# Fitting a Nanobody to the Ribonuclease VapC

A protein surface that mixes oily and polar groups poses a chemical problem: a binder must cover the nonpolar patches without stranding the neighbouring charges and hydrogen-bonding groups away from water. The largely helical site considered here, on ribonuclease VapC from Alphaproteobacteria, was such a surface. All structures and binding effects described below came from computation rather than laboratory measurement.

Target sequence: MIVVDTSALVAILQHEPSAPACQKILEHESRVLISAGTFVEAMIVSRRRGFASTMEQFLHASISEIVPVTAERALLVAEANAMWGKSIHPAGLNFGDCFAYATAKEFGCPLLYIGNDFSRTDVVSAIARV

Starting nanobody: QVQLVESGGGLVQPGGSLRLSCAASGFTFGFAEMGWYRQAPGKQRELVARFYVKNIKVYADSVKGRFTISGDNAKNTVYLQMNSLKPEDTAVYYCNALSADGDPDEPVPYYWGQGTQVTVSS

Backbone model:
């Protein structure tokens, strides 16, 4: 079971260098989760960059469950910002990052991401060595 | 050396059908992604259809419901079934693939074919 961040979805659909690693993880995972907040971010980013139709099709085909943002989860996302957010911690999580982080922590599973977005947090990377 | 070879292009009347094939050779394992792109004269190359792991498929809006991408892993081949063809589908069609077993220390191994011409004209 994994949670997916926008960075991994963009890497796959825009054929970035980490796309093969992201796809190997997706191939092995039967249960793939995304926060509704992350889903919104992925659609906004892909629309701005001109591949929204591809992103929507990929999300609907690859995601097992869209995790709704309840009042309780909203507090967990806000707490993720208080712990790791920009101007608070060197990890510097932005608004969208906090949804992905909080969801991975709630479900006790790795986060599929690329780049340095979460590397200074305690979240487990799905693309971990070994 | 990896090679991608497209075939099945040609001249067809509007409303007709064609089936494109892309055969891959020069490697020991299949591809994680294979797909079709096209380039019309004076236009940029655009996505037509692509499949990913778990048989996930995506299509350009302009071809949804008319084109179908499929694959045969045993033959290391991807197909594009093109139905209800229109003059605006006239283009050179290119196969593209991402190798599933690339070396993690090497650049991302995206491969392109030479292209096959599809012409839709009465």
């Amino acid at each position: 079971m994994i949670v997916v961040d926008t960075s991994a979805l963009v890497a796959i659909l825009q054929h970035e260098p980490s796309a093969p690693a992201c796809q190997k993880i997706l191939e092995h995972e039967s249960r793939v989760l995304i926060s509704a907040g992350t889903f919104v971010e992925a659609m906004i980013v892909s629309r701005r960059r001109g591949f929204a139709s591809t992103m929507e099709q990929f999300l609907h085909a690859s995601i097992s469950e869209i995790v709704p943002v309840t009042a309780e989860r909203a507090l967990l996302v806000a707490e993720a910002n208080a712990m790791w957010g920009k101007s608070i911690h060197p990890a510097g999580l932005n608004f969208g990052d906090c949804f992905a982080y909080a969801t991975a922590k709630e479900f006790g599973c790795p986060l599929l991401y690329i780049g340095n977005d979460f590397s200074r947090t305690d979240v487990v990377s799905a693309i971990a060595r070994v | 050396q990896v090679q991608l070879v497209e075939s099945g292009g040609g001249l067809v009347q509007p409303g007709g059908s064609l089936r494109l094939s892309c055969a891959a050779s020069g490697f020991t394992f299949g591809f994680a992604e294979m797909g079709w792109y096209r380039q019309a004269p004076g236009k940029q190359r655009e996505l037509v259809a692509r499949f990913y792991v778990k048989n996930i498929k995506v299509y350009a809006d302009s071809v949804k419901g008319r084109f179908t991408i499929s694959g045969d892993n045993a033959k290391n081949t991807v197909y594009l079934q093109m139905n209800s063809l229109k003059p605006e589908d006239t283009a050179v069609y290119y196969c593209n693939a991402l190798s599933a077993d690339g070396d993690p220390d090497e650049p991302v191994p995206y491969y392109w074919g030479q292209g096959t011409q599809v012409t839709v004209s009465s």

Residues are numbered sequentially along each chain, without an antibody numbering scheme. Every substitution was made in the binder, and each variant was built on and compared with the best design so far.

## 1. A100E

A100, in the binder's CDR3 loop, only grazed target K24. Against the starting design, A100E was predicted to bind more weakly. The new carboxylate lay near target E27, so repulsion between like charges was the likely cause. Alanine stayed.

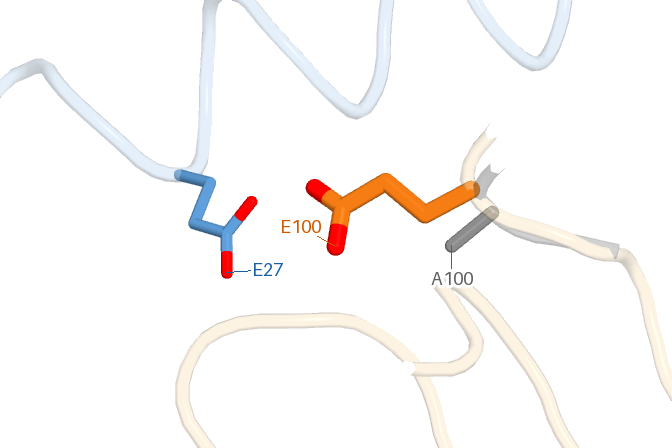
A100E beside target E27, with the old side chain in gray, the new one in orange and target residues in blue. Each close-up shows one of several predicted models, with close polar atoms joined by dashes; the text counts only contacts that most of the models share.

## 2. Y52T

Y52, in CDR2, rested against target I12, L13, Q23 and F58. Under Y52T, the predicted affinity fell sharply, and the variant could not be placed reliably on the target. Threonine was probably too short to cover this mostly hydrophobic patch, and tyrosine was retained.

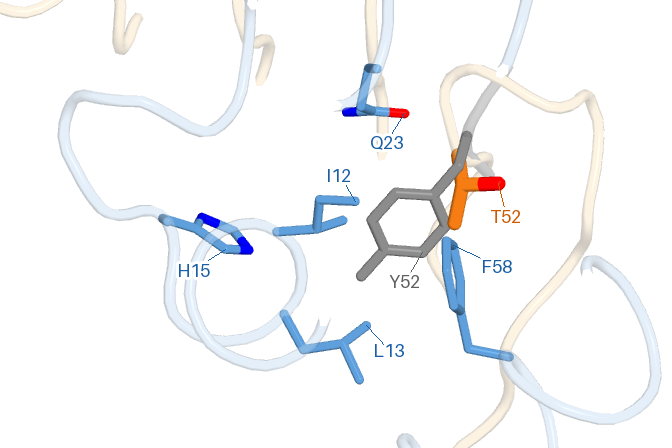
Y52T laid onto the earlier design's pose, with target I12, L13, H15, Q23 and F58.

## 3. Y110M

Y110, in CDR3, lay against target H15. Y110M was favorable for predicted binding and was carried forward. Methionine preserved that contact, and binder E33 gained a hydrogen bond to H15, although binder E33 and Y52 lost packing against target Q23, as did binder L98 against target P20. A slimmer side chain may have let the groups around the histidine settle better.

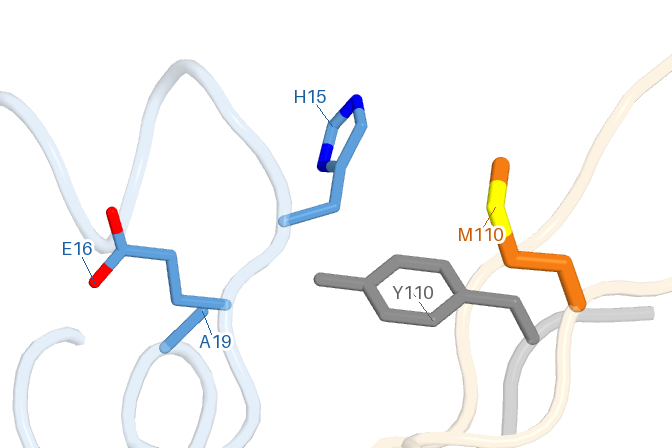
Y110M with target H15, E16 and A19.

## 4. Y52N

Binder Y52 now touched target I12, L13 and F58. Consider Y52N: it greatly hurt predicted binding and was discarded. No dependable binding mode emerged, presumably because a small polar amide could not replace an aromatic ring among nonpolar side chains.

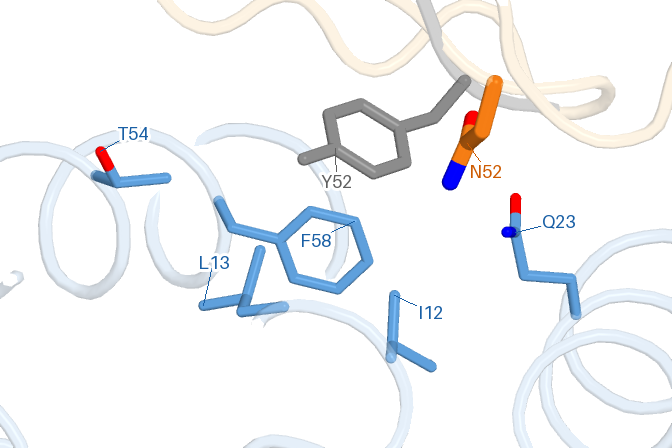
Y52N laid onto the earlier design's pose, with target I12, L13, Q23, T54 and F58.

## 5. V53L + I56N + Y59A

All three positions lay in CDR2. V53 touched target Q23 and E27, with a backbone hydrogen bond to Q23. I56 leaned on target F58, A61 and S62, and the backbone of Y59 hydrogen-bonded to target Q57.

Compared with the best design so far, this variant was predicted to be far weaker and was dropped. Its position on the target was uncertain. Putting a polar group at 56 plausibly spoiled a hydrophobic contact, but no single substitution could be blamed.

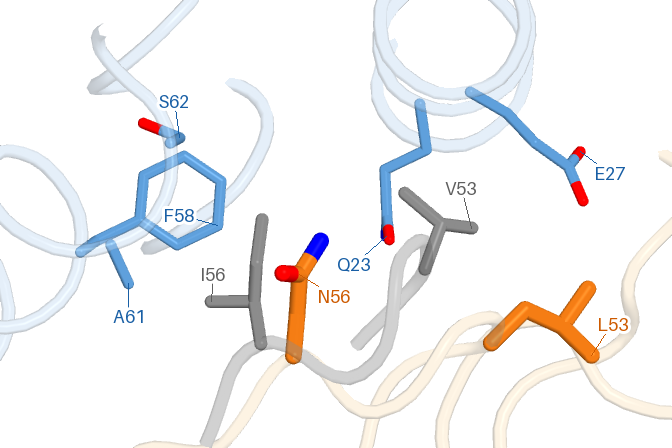
V53L and I56N laid onto the earlier design's pose, with target Q23, E27, F58, A61 and S62.

## 6. Y52R + D103K + E106D

Binder Y52 covered target I12, L13 and F58. In CDR3, D103 had no persistent partner and E106 only brushed target P17. Under these substitutions, the computed affinity dropped steeply, and none was kept. No convincing complex was found. A charge on the hydrophobic patch was a natural suspect, although this variant did not isolate it.

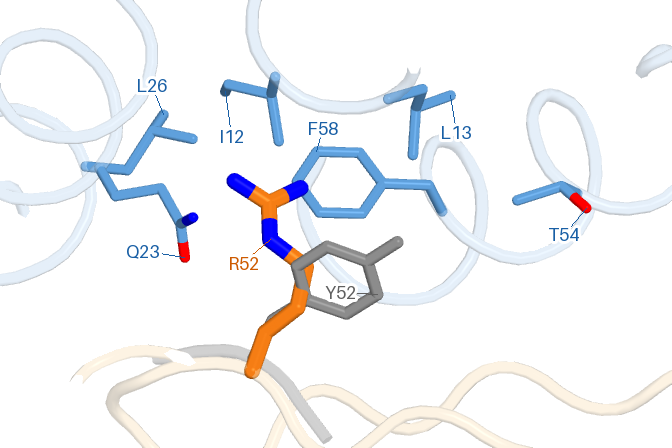
Y52R laid onto the earlier design's pose, with target I12, L13, Q23, L26, T54 and F58.

## 7. M110L

Binder M110 sat against target H15. M110L was favorable for modelled binding and joined the design. Leucine held the same contact, while binder A32, E33 and Y52 gained packing against target Q23 and binder V108 left target P20. The benefit may have come from this closer fit around Q23.

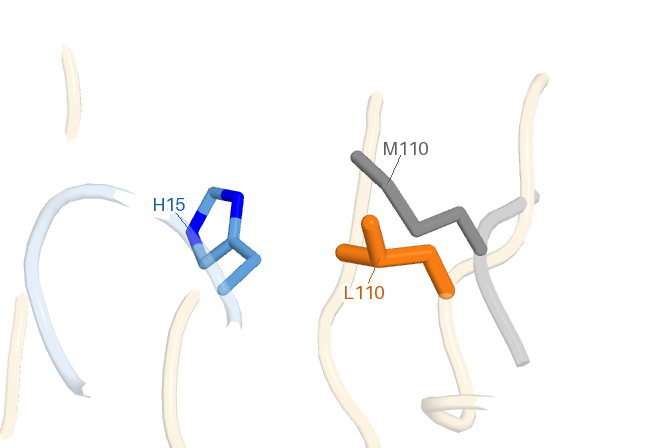
M110L beside target H15.

## 8. L98E

L98, in CDR3, contacted target A19 and P20. Turning to L98E, the prediction was that it badly hurt binding, so leucine stayed. Glutamate still reached P20 but not A19. Binder V108 traded target H15 and E16 for P20, binder P109 lost P20, and binder V53 regained its backbone hydrogen bond to target Q23. In this setting, the carboxylate may have shed water without finding a polar partner.

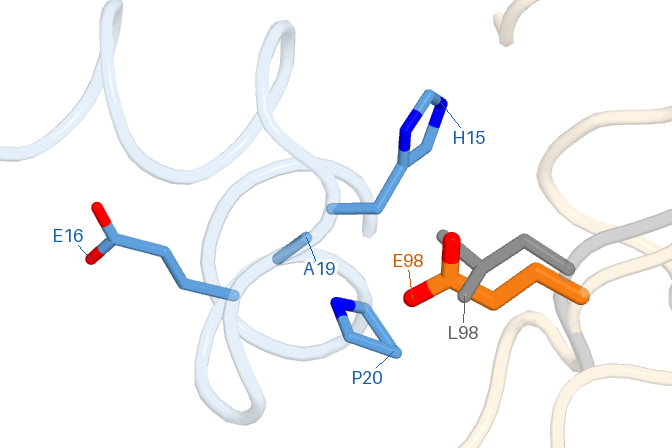
L98E with target H15, E16, A19 and P20.

## 9. E33S

E33, in CDR1, hydrogen-bonded to target H15 and Q23 and also lay against Q23. E33S was predicted to be about equivalent to the best design so far and was not adopted. Serine scarcely reached Q23, but binder A32 gained a backbone hydrogen bond to it and a contact with target P20, which binder P109 lost. The new interactions perhaps offset the missing ones.

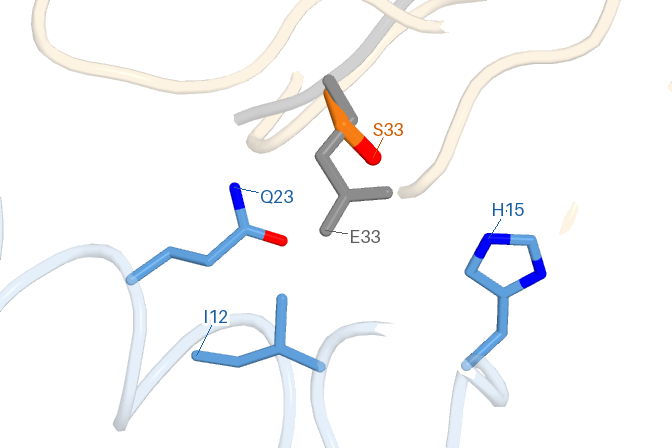
E33S with target I12, H15 and Q23.

## 10. L98I

Binder L98 still rested on target A19 and P20. Under L98I, the predicted affinity declined greatly, and the variant was set aside. Isoleucine touched target H15 instead, while binder A32 and Y52 lost target Q23 and binder K64 lost target Q57. Branching close to the backbone probably disturbed the fit, even though the side chain remained hydrophobic.

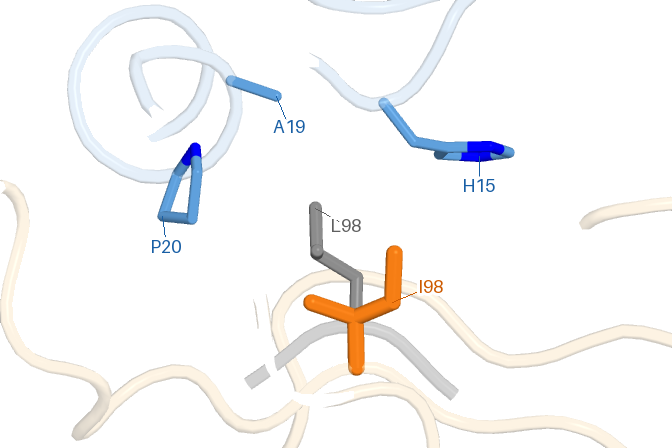
L98I with target H15, A19 and P20.

## 11. Y52K

Binder Y52 was in contact with target I12, L13, Q23 and F58. Y52K was strongly unfavorable for predicted binding and was rejected. No trustworthy pose was obtained. Lysine had length, but it lacked a broad flat face and would have brought a charge to a largely nonpolar surface.

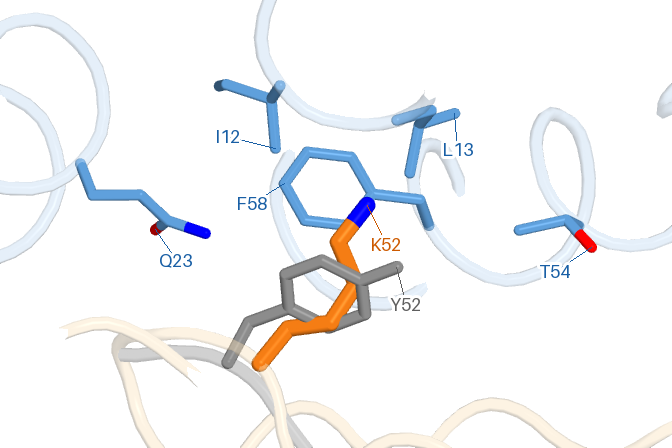
Y52K laid onto the earlier design's pose, with target I12, L13, Q23, T54 and F58.

## 12. E33S + L98E + L110P

Binder E33 hydrogen-bonded to target H15 and Q23, L98 touched target A19 and P20, and L110 lay against H15. Consider the three substitutions together: they helped predicted binding, and all were carried forward.

S33 only skimmed H15 and Q23, and P110 had no lasting target contact. E98 touched P20 and now hydrogen-bonded to Q23. Binder A32, Y52 and P104 gained contacts with target P20, H15 and S18, respectively. Binder R50 lost a hydrogen bond to H15, and binder K64 and V108 lost contacts with target Q57 and H15.

Alone, E33S had been about neutral and L98E very damaging in the predictions, while L110P was never tested separately. Removing the glutamate at 33 may have freed Q23 for the one at 98, but the credit belonged to the combination.

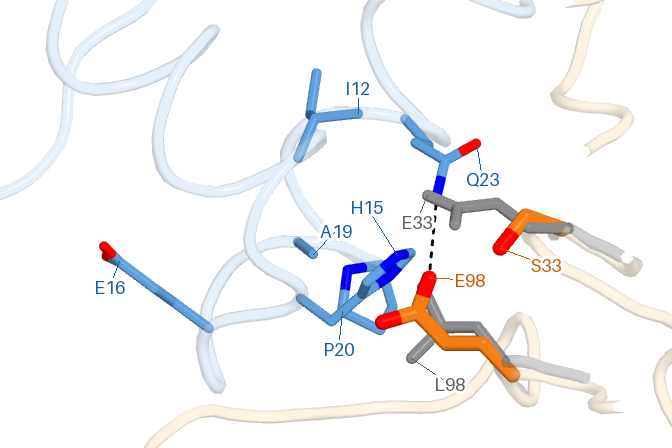
L98E and E33S with target I12, H15, E16, A19, P20 and Q23.

## 13. S33T

Binder S33 made only light contact with target H15 and Q23. Against the best design so far, S33T was predicted to be weaker, and serine remained. Threonine just reached Q23. Binder E98 shifted from target P20 to H15, forming a hydrogen bond there, while binder A32 lost P20 and Y52 lost H15. The extra methyl group seemed to unsettle its neighbours.

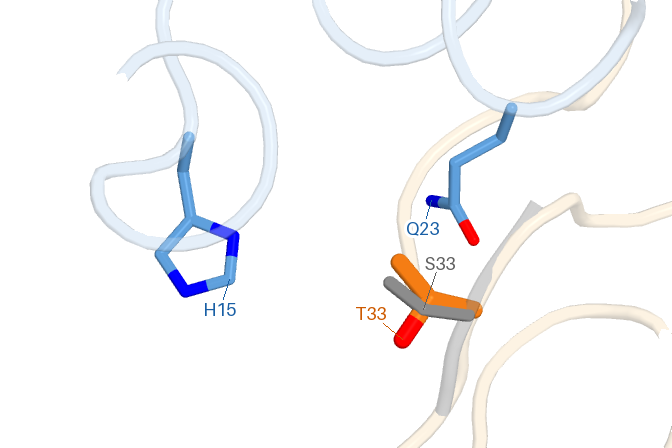
S33T with target H15 and Q23.

## 14. V53Q

Binder V53 nestled against target Q23 and E27. Under V53Q, the modelled affinity fell markedly, so valine was kept. The variant had no well-defined placement. A longer, polar side chain may have fitted poorly where compact valine had lain against the helix.

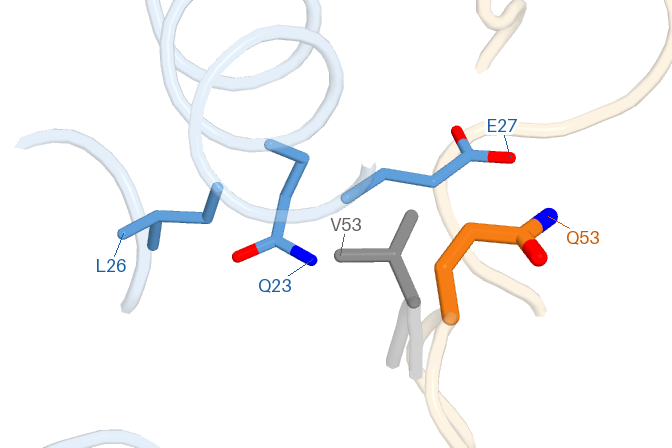
V53Q with target Q23, L26 and E27.

## 15. S33R

Binder S33 again lay just within reach of target H15 and Q23. S33R was highly unfavorable for computed binding and was not retained. No reliable complex resulted. Arginine may have been too bulky here, and its positive charge would have sat in the same part of the interface as binder R50.

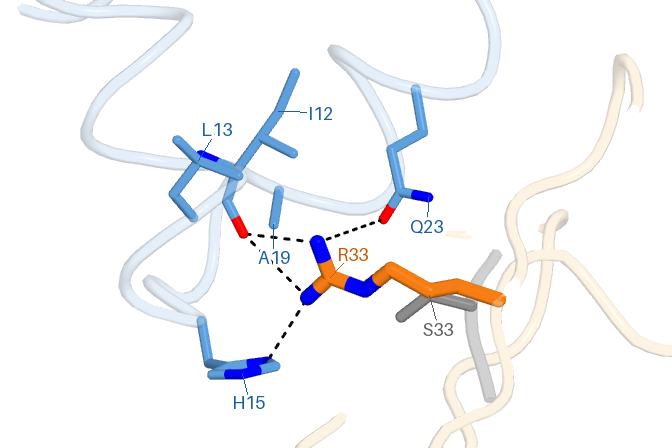
S33R with target I12, L13, H15, A19 and Q23.

## 16. K54Y + Y59R + A100V

In CDR2, K54 hydrogen-bonded to the backbone of target L26 and E29 and lay along target E27, while the backbone of Y59 bonded to target Q57. In CDR3, A100 grazed target P20 and K24.

Taken together, these substitutions severely hurt predicted binding and were discarded. The binding mode was left unresolved. Losing lysine's charged hydrogen-bond donor beside an acidic stretch was a plausible cause, but the three effects could not be separated.

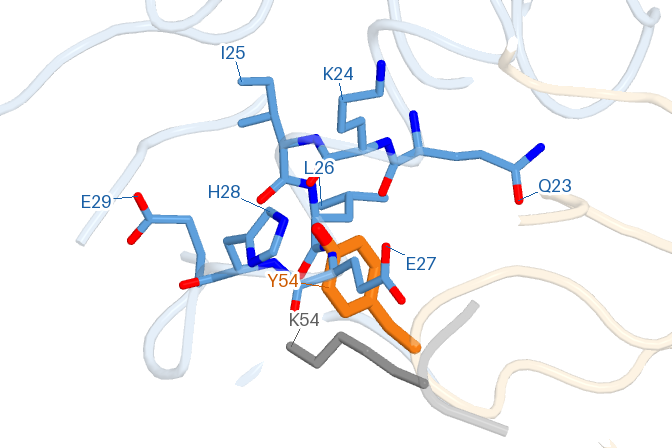
K54Y laid onto the earlier design's pose, with target residues Q23 through E29.

## 17. G102A

G102, in CDR3, had only marginal contact with target P20 and A21. G102A was predicted to be roughly equivalent to the best design so far, and glycine stayed. Alanine touched target K24, but a small contact with a flexible lysine probably added little.

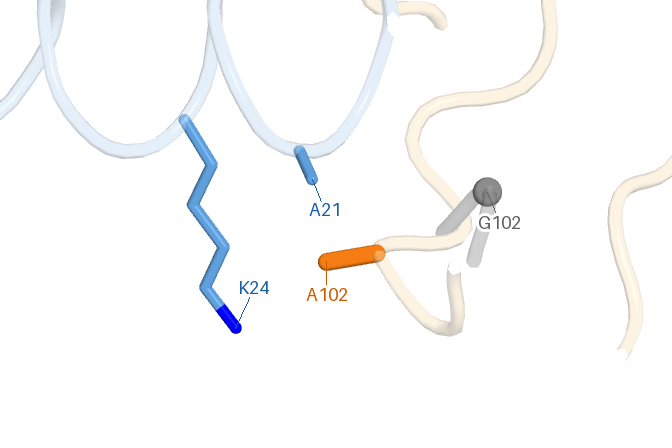
G102A with target A21 and K24, the old binder laid onto the new pose.

## 18. Y52R

Binder Y52 by now spanned target I12, L13, H15, Q23 and F58. Under Y52R alone, the predicted affinity plunged, and tyrosine was kept. No credible pose was found. As with threonine, asparagine and lysine, the likely problem was the loss of the aromatic ring over the hydrophobic patch.

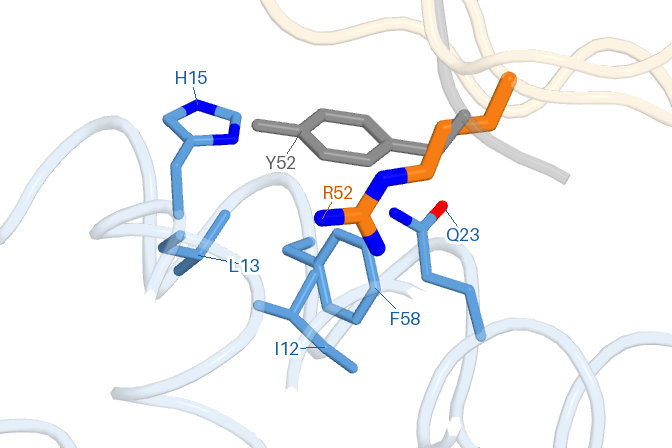
Y52R laid onto the earlier design's pose, with target I12, L13, H15, Q23 and F58.

## What this target wants from a binder

The best design overall was variant 12, which differed from the start by E33S + L98E + L110P. It was predicted to bind far better than the starting nanobody, and its interface was modelled with confidence.

Final sequence: QVQLVESGGGLVQPGGSLRLSCAASGFTFGFASMGWYRQAPGKQRELVARFYVKNIKVYADSVKGRFTISGDNAKNTVYLQMNSLKPEDTAVYYCNAESADGDPDEPVPPYWGQGTQVTVSS

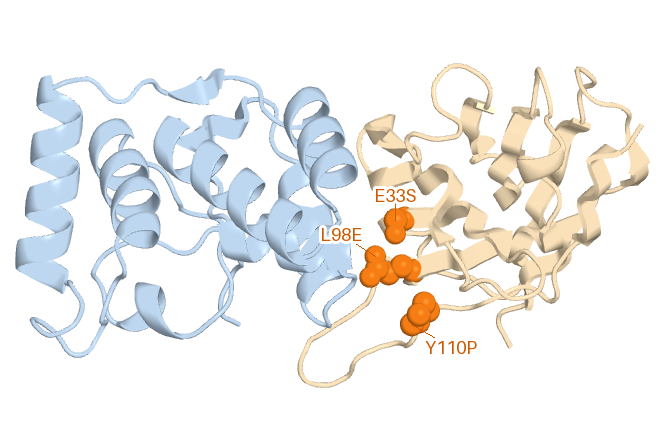
The final complex, with the target in pale blue, the binder in pale orange and side chains that differ from the start as orange spheres.

The predictions favored an interface built on CDR2, above all with tyrosine at binder position 52 over target I12, L13 and F58, and with compact valine at 53 against target Q23 and E27. The design also retained nonpolar I56 and V58 around target F58, K54 donating hydrogen bonds to the target backbone, and hydrogen bonds from binder Y59 and D61 to target Q57 and S53. None of these latter positions was tested alone.

Around target H15, P20 and Q23, the predictions favored matched sets of side chains. Glutamate at binder 98 was useful only in the company of S33 and P110, where it hydrogen-bonded to Q23. Without them, leucine was preferred at 98, and at 110 leucine surpassed methionine, which surpassed tyrosine.

The predictions argued against small polar or positively charged residues at binder 52, glutamine at 53, threonine or arginine at 33, isoleucine at 98, and a negative charge at 100 near target E27.